The target is an Arm DNA-binding domain-containing protein from Pseudomonadota, possibly a single domain of it: MLTDKRAKALKPTDKPVFDSKVTGLLLTPIKAGCKWILRFTSPVTRKRRDAGLGTYPEISIAEVRDKALAMRKLIDNGEDPIYQRHRDREVAAVAAAALTFEKAARQVHEELKPGWKNEKHAAQ

The starting binder is a nanobody (VHH): QVQLVESGGGLVQAEGSLRLSCLVSGDVPSNLLWGWYRQAPGKQREFVARIIGDSDIKYADSVRGRFTISKDNSKKTLYLQMGSLQPEDTAVYYCRLITFDDYWGQGTQVTVSS

Predicted structure:
């Protein structure tokens, strides 16, 4: 059972800990902390993939389970969340360029908090 | 660009009610999970409620029966109806949207006085 006590006890040489509630969700130690990974077989490429979901404890066990469940739903519907993320970033980049061109510096001042970025294109 | 803007927070007396809204702006190609989290001073951010798809709803035990999550896809808005508020519900409430990326709002302050 993955718990905060077990997660805090992980050492860099330990094996990854798999979550019992979300298939393919695991916590693995890294040099400076622990990383959340969703391991899945891509329904598009048929290869095993690892999607990074953030770090512990910055992303809590409860928060990462929700993210992993959402991604599992994509996978169960025949989509690869890694491919779809790339497409979403491409669409967002095109929209951002169009917005910048049109708006003449009227910035969408969606301040992102310093030190905590939602991916590089979370808000425009 | 996807942006989340929370509103509806404020000061309310114990046993009172508030309705939080989270407006999503920008092009959202799919909407897999929509939820509310909260962070009280000096505490970890904690789960409050979420919807996966249109009907898979979950609540934290501490709010079950008092809070109701809902959404309006045509308005691109997520709601949290909060009833029977207690001082322990005082926190910054964050909207979270998972598409293929993970988005968080800036938060809205809810303060419950006794």
């Amino acid at each position: 059972m993955l718990t905060d006590k077990r997660a805090k006890a992980l050492k860099p040489t330990d094996k990854p800990v798999f979550d019992s509630k979300v298939t393919g969700l695991l916590l693995t130690p890294i040099k400076a902390g622990c990383k959340w990974i969703l391991r899945f077989t891509s329904p598009v490429t048929r290869k095993r993939r690892d999607a990074g979901l953030g770090t512990y404890p910055e992303i809590s066990i409860a928060e990462v389970r929700d993210k992993a469940l959402a991604m599992r739903k994509l996978i169960d519907n025949g989509e690869d969340p890694i491919y779809q993320r790339h497409r979403d970033r491409e669409v967002a980049a095109v929209a951002a360029a169009a917005l910048t061109f049109e708006k003449a510096a009227r910035q969408v001042h969606e301040e992102l908090k310093p030190g905590w970025k939602n991916e590089k294109h979370a808000a425009q | 660009q996807v942006q989340l803007v929370e509103s509806g927070g404020g000061l309310v007396q114990a046993e009172g009610s508030l309705r939080l809204s989270c407006l999503v702006s920008g092009d959202v190609p799919s909407n897999l999970l929509w939820g509310w989290y909260r962070q009280a001073p000096g505490k970890q951010r904690e789960f409050v409620a979420r919807i996966i798809g249109d009907s898979d709803i979950k609540y934290a035990d501490s709010v079950r029966g008092r809070f109701t999550i809902s959404k309006d896809n045509s308005k691109k808005t997520l709601y949290l109806q909060m009833g029977s508020l207690q001082p322990e519900d005082t926190a910054v409430y964050y909207c979270r949207l998972i598409t293929f990326d993970d988005y968080w709002g800036q938060g809205t302050q809810v303060t419950v006085s006794s």

The site is mostly helical. It includes the target's acidic Glu63, Asp66 and Asp88, basic Lys67, Lys73, Arg85 and Arg89, polar Gln84 and nonpolar Leu69, Ala70 and Leu74, with Glu79 in a loop. Residues are numbered sequentially along each chain, without an antibody numbering scheme, and all substitutions are in the binder. Every structure and binding effect described here is a computational prediction, not a measurement.

The first variant is Phe100Thr, in CDR3. The starting design cannot be placed reliably on the target, so Phe100 has no assignable contacts. Predicted affinity rises, and the variant becomes the best design so far. Thr100 lies against the target's Gln84 and Arg85 and hydrogen-bonds to Asp88, suggesting that a compact hydroxyl-bearing side chain suits this polar patch better than an aromatic ring.

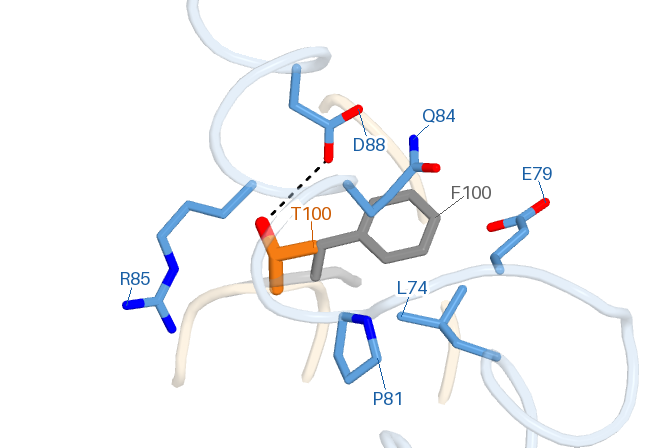
Phe100Thr near the target's Gln84, Arg85 and Asp88, with the old side chain in gray, the new one in orange and target residues in blue. Each close-up shows one of several predicted models, with close polar atoms joined by dashes; the text counts only contacts that most of the models share.

Ile52Tyr replaces a CDR2 side chain that rests against the target's Leu69 and Lys73. The substitution is predicted to weaken binding and is not kept. The model no longer settles on a pose, perhaps because the ring is too bulky for this space.

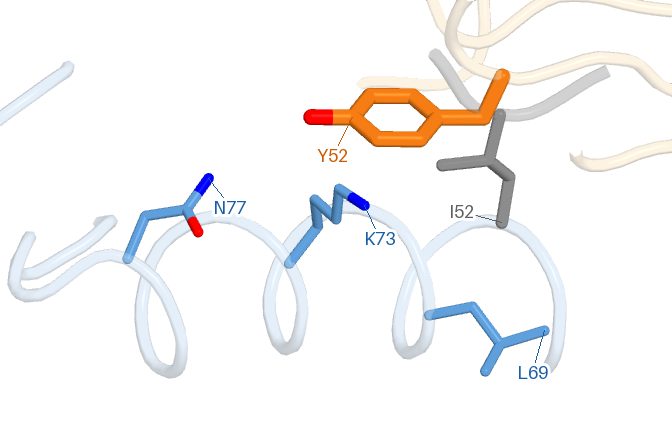
Ile52Tyr, overlaid on the earlier pose, with the target's Leu69, Lys73 and Asn77.

In CDR1, Leu33Phe alters a residue in contact with the target's Asp66. The change is computed to be favorable and is carried forward. Phe33 also touches Asp66, while the binder's Ile98 loses its contact with that residue. The larger ring may cover the helix better, but the contacts alone do not explain the gain.

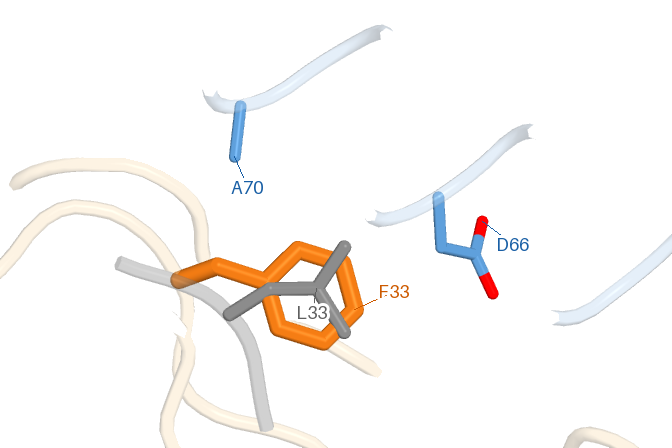
Leu33Phe with the target's Asp66 and Ala70.

Gly53Tyr adds a side chain at a CDR2 position that has no consistent contact with the target. Predicted affinity is essentially unchanged, and glycine stays. The tyrosine only grazes the target's Lys73, Leu74 and Asn77, probably burying too little surface to matter.

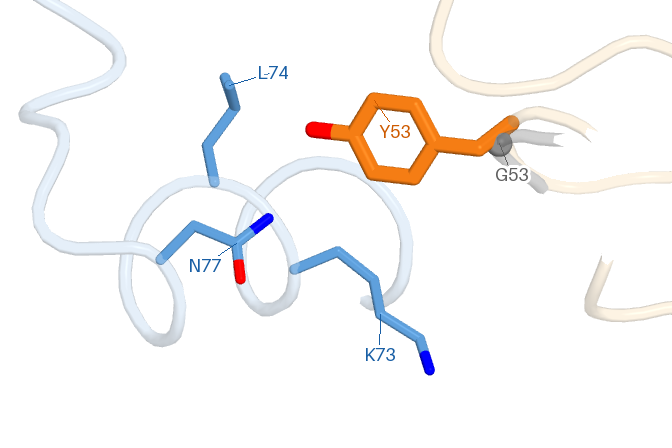
Gly53Tyr with the target's Lys73, Leu74 and Asn77.

Asp56Leu, also in CDR2, replaces a residue that forms a salt bridge with the target's Lys73. The predicted effect is strongly negative, so Asp56 is retained. The variant has no dependable placement. Leucine is similar in size but uncharged, which suggests that pairing with the lysine helps hold this design in position.

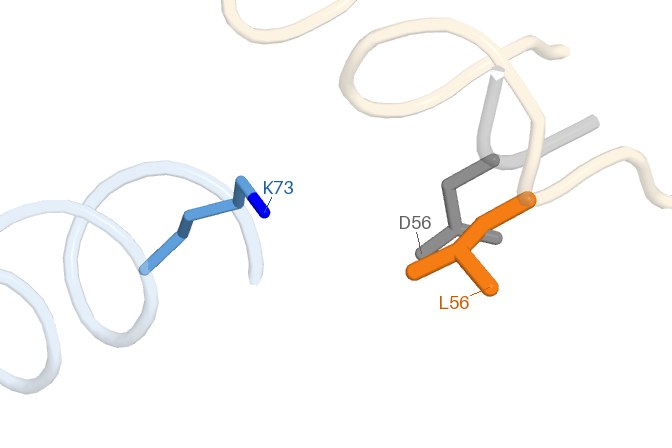
Asp56Leu with the target's Lys73.

Ile52Pro returns to the isoleucine lying against the target's Leu69 and Lys73. Predicted affinity falls sharply, and the variant is discarded. Its pose is uncertain. Proline has less reach, lacks a backbone NH and restricts the backbone, any of which could disturb CDR2.

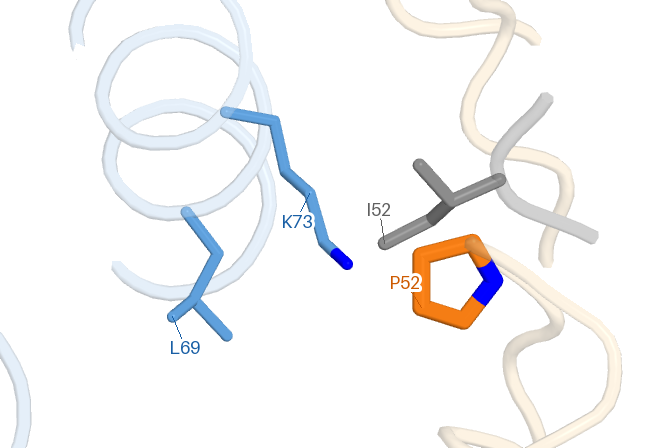
Ile52Pro with the target's Leu69 and Lys73.

Ile52His puts an imidazole in place of the same contact with the target's Leu69 and Lys73. This is computed to be highly unfavorable, and isoleucine remains. No reliable complex emerges. As with tyrosine, a rigid ring may fit poorly, and histidine offers no negative charge to the lysine.

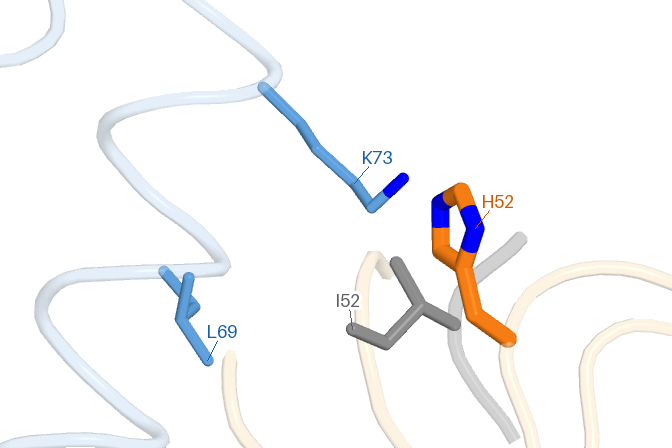
Ile52His with the target's Leu69 and Lys73.

Thr100Arg changes the CDR3 residue that contacts the target's Gln84 and Arg85 and hydrogen-bonds to Asp88, here with a backbone hydrogen bond to Arg85 as well. It is predicted to weaken binding greatly and is dropped. The binder can no longer be positioned with confidence. Although arginine could in principle pair with Asp88, it is probably too long here and may be repelled by Arg85.

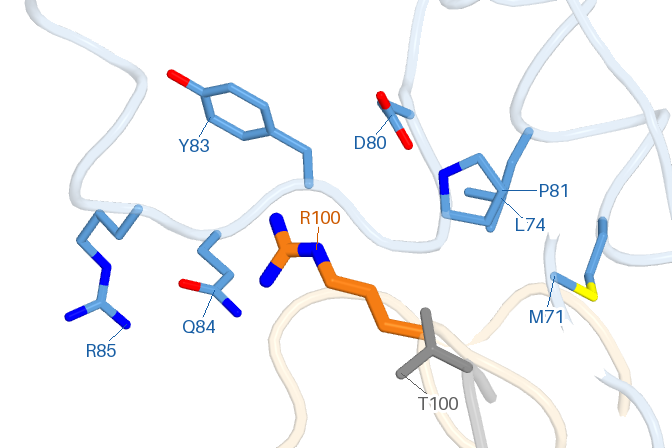
Thr100Arg with target residues including Pro81, Gln84 and Arg85.

Leu32Met exchanges a CDR1 side chain that sits on the target's Ala70 and Leu74. Predicted affinity falls steeply, so leucine is kept. The variant lacks a well-defined pose. Both residues are hydrophobic, so the likely issue is shape: branched leucine may fit this patch more snugly than linear, flexible methionine.

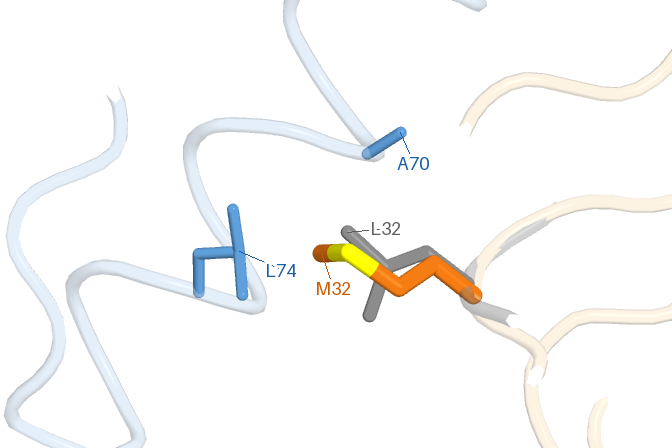
Leu32Met, overlaid on the earlier pose, with the target's Ala70 and Leu74.

Ser30Arg replaces a CDR1 serine that hydrogen-bonds to the target's Asp88. The predicted effect is positive, and arginine joins Phe33 and Thr100 in the best design so far. Arg30 forms a salt bridge with Glu79 in the target's loop. Reaching this acid with a long, positive side chain apparently outweighs the lost hydrogen bond.

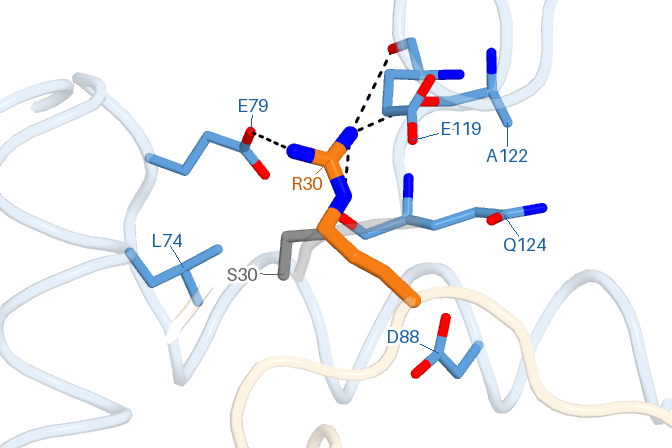
Ser30Arg with the target's Leu74, Glu79 and Asp88.

Thr100Ile revisits the threonine that meets the target's Gln84 and Arg85 and hydrogen-bonds to Asp88. The substitution is computed to be unfavorable and is set aside. Ile100 keeps the contacts with Gln84 and Arg85, and the binder's Arg30 now touches the target's Leu74, but the bond to Asp88 is gone. Since both side chains are β-branched, the comparison points to the hydroxyl as threonine's advantage.

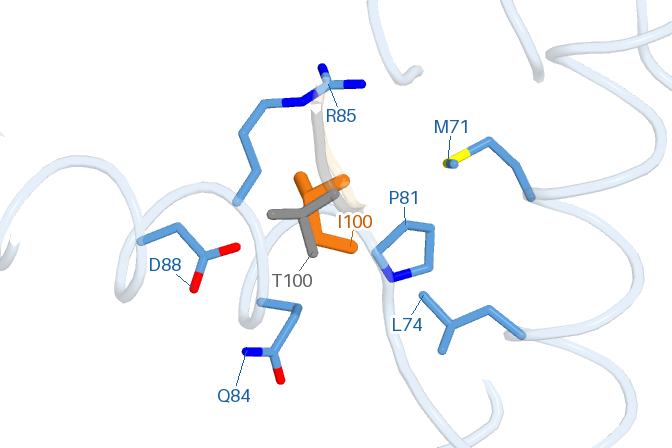
Thr100Ile, with the old binder overlaid on the new pose, near the target's Gln84, Arg85 and Asp88.

Ile52Glu introduces an acid where isoleucine contacts the target's Leu69 and Lys73. It is predicted to strengthen binding and is adopted. Glu52 forms a salt bridge with Lys73, and the pose shifts: the binder's Phe33 gains contacts with the target's Leu69, Ala70 and Lys73, while Ile98 leaves Ala70. Unlike tyrosine, proline or histidine, glutamate combines flexibility with a charge complementary to the lysine. The reseating of Phe33 may also contribute.

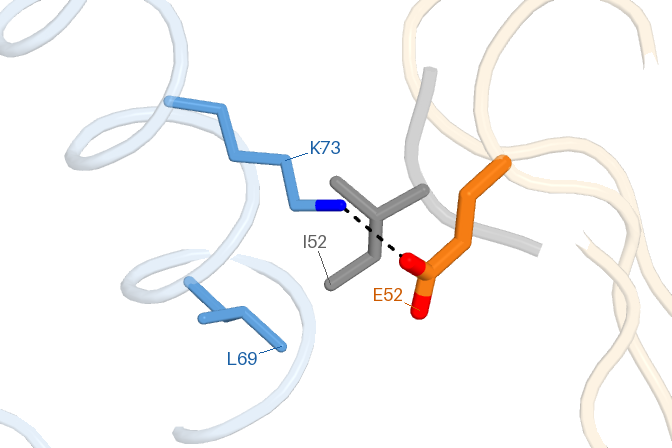
Ile52Glu with the target's Leu69 and Lys73.

Phe33Pro replaces the ring that now spans the target's Asp66, Leu69, Ala70 and Lys73. The predicted effect is strongly negative, and Phe33 stays. The model finds no convincing arrangement of the chains. Proline probably cannot cover the same surface and may also distort the end of CDR1.

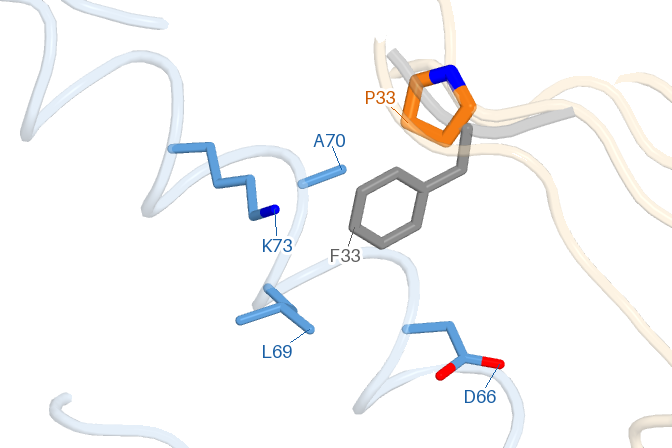
Phe33Pro, overlaid on the earlier pose, with the target's Asp66, Leu69, Ala70 and Lys73.

Pro29Tyr alters a CDR1 residue that touches the target's Asp88. The computed effect is neutral, and proline is retained. Tyr29 contacts the target's Asp88, Val91 and Ala92, while the binder's Arg30 gains contacts with Leu74 and Gln84, including a hydrogen bond to the latter. Why these additions bring no predicted benefit is unclear, though a loss of loop rigidity might offset them.

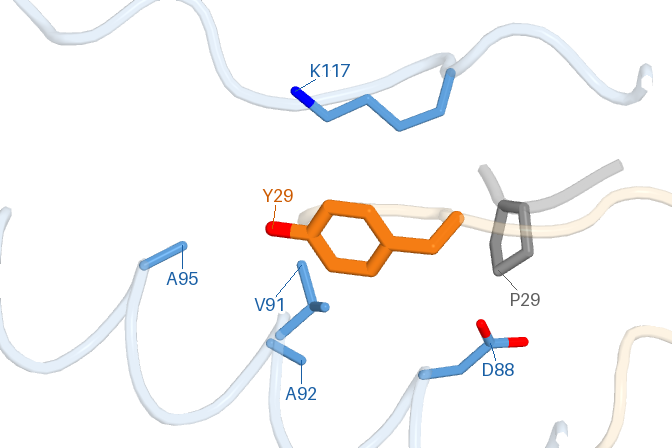
Pro29Tyr with the target's Asp88, Val91 and Ala92.

Gly53Tyr is tested again, now alongside Arg30 and Glu52, with the glycine still making no regular contact with the target. This time predicted affinity falls sharply, and the variant is not kept. Tyr53 lies against the target's Lys67 and hydrogen-bonds to its backbone, but the pose shifts and the binder's Thr100 loses its hydrogen bond to the target's Asp88. A ring that was tolerated earlier seems incompatible with the present pose, so a substitution's effect can depend on the rest of the design.

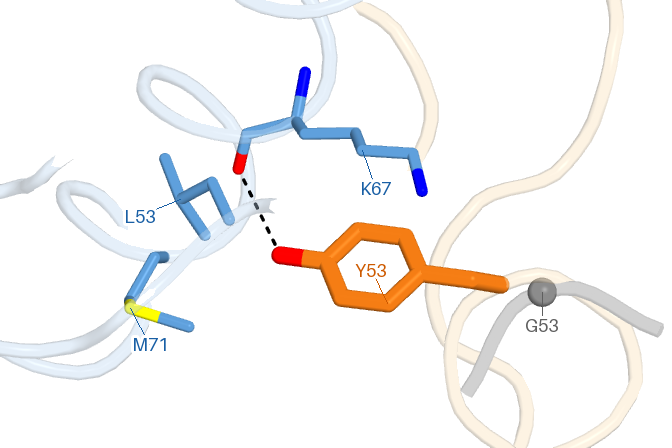
Gly53Tyr, with the old binder overlaid on the new pose, near the target's Lys67 and Met71.

Arg96Lys changes a CDR3 residue that lies against the target's Glu63 and hydrogen-bonds to its backbone. It is computed to be highly unfavorable, so arginine remains. The pose becomes unreliable even though the charge is preserved, suggesting that the reach and hydrogen-bonding geometry of the guanidinium group matter.

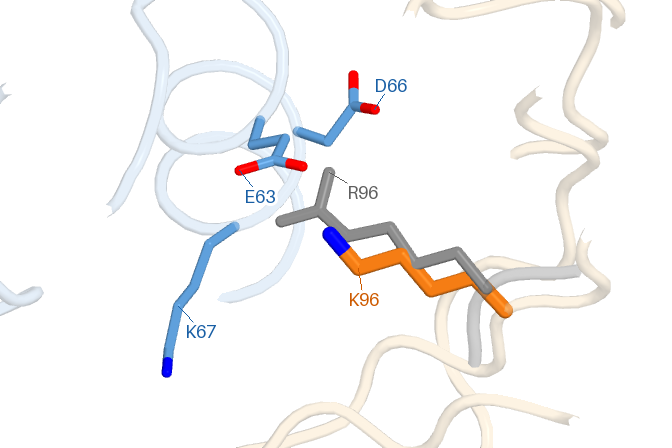
Arg96Lys with the target's Glu63, Asp66 and Lys67.

Phe33Leu restores the starting residue where phenylalanine contacts the target's Asp66, Leu69, Ala70 and Lys73. The reversal is predicted to weaken binding and is rejected. Leu33 touches only Asp66. The pose shifts, with the binder's Arg45 hydrogen-bonding to the backbone of the target's Glu58 and the binder's Asp101 meeting the target's Arg85. These gains apparently do not replace the ring's broad coverage.

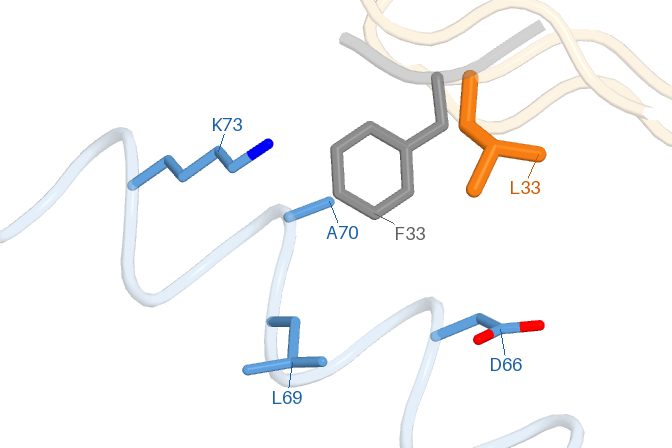
Phe33Leu with the target's Asp66, Leu69, Ala70 and Lys73.

Arg30Ser likewise restores a starting residue, replacing the arginine paired with the target's Glu79. Predicted affinity falls, and Arg30 is kept. The pose moves, and serine finds no lasting partner, not even the target's Asp88 that it bonded to earlier. This supports the salt bridge as the source of arginine's advantage.

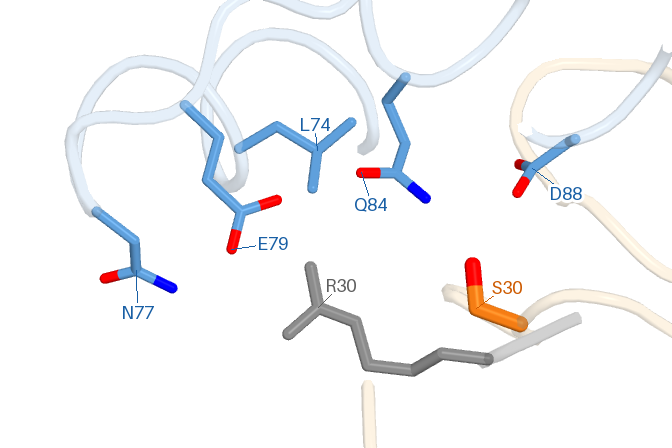
Arg30Ser with the target's Glu79, Gln84 and Asp88.

Phe33Glu places an acid where the ring meets the target's Asp66, Leu69, Ala70 and Lys73. The predicted effect is strongly negative, and the variant is discarded. No trustworthy pose results. Despite the nearby lysine, glutamate would probably be repelled by Asp66 and make a poor partner for Leu69 and Ala70.

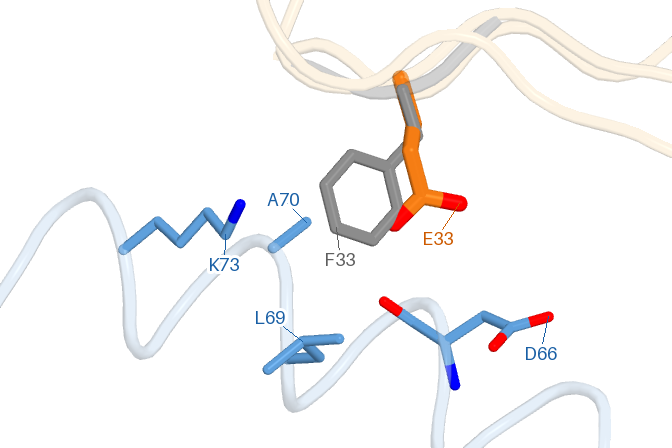
Phe33Glu, overlaid on the earlier pose, with the target's Asp66, Leu69, Ala70 and Lys73.

The best design overall is Ser30Arg + Leu33Phe + Ile52Glu + Phe100Thr. It is predicted to bind far better than the starting design, with moderate confidence in the modelled interface.

Its sequence is: QVQLVESGGGLVQAEGSLRLSCLVSGDVPRNLFWGWYRQAPGKQREFVARIEGDSDIKYADSVRGRFTISKDNSKKTLYLQMGSLQPEDTAVYYCRLITTDDYWGQGTQVTVSS

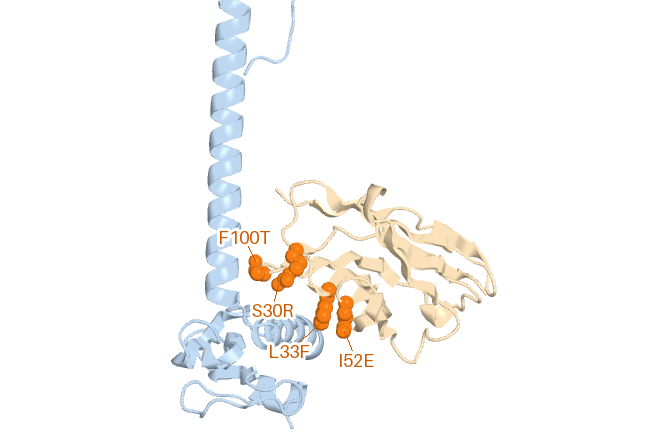
The final complex, with the target in pale blue, the binder in pale orange and the side chains that differ from the start as orange spheres.

Against this target, the predictions favor a fitted hydrophobic center surrounded by complementary charges. The binder's Leu32 covers the target's Ala70 and Leu74, and the aromatic Phe33 spans the helix from Asp66 to Lys73. Around them, the favored residues are a long, basic arginine at position 30 for the target's Glu79, an acid at 52 for Lys73, an arginine at 96 for the backbone of Glu63, and a small hydroxyl-bearing threonine at 100 for Asp88. Asp56 is also preferred to leucine, although its salt bridge with the target's Lys73 is not among the final contacts.

Other contacts in the final model go untested by substitution. The framework residues Tyr37, Arg45 and Trp104 gather at the target's Glu63, while Tyr37, Arg50 and Ile98 engage the target's Asp66. The binder's Asp101 and Asp102 form salt bridges with the target's Arg89 and Lys67, respectively.

The predictions disfavor tyrosine, histidine or proline at binder position 52, smaller or acidic residues at 33, bulky or purely nonpolar residues at 100, and tyrosine at 53 once Arg30 and Glu52 are present. Even the conservative Leu32Met and Arg96Lys carry large predicted costs, and extra contact at position 29 brings no computed gain. What the models favor is a side chain whose shape, reach and charge match its particular partner on the target.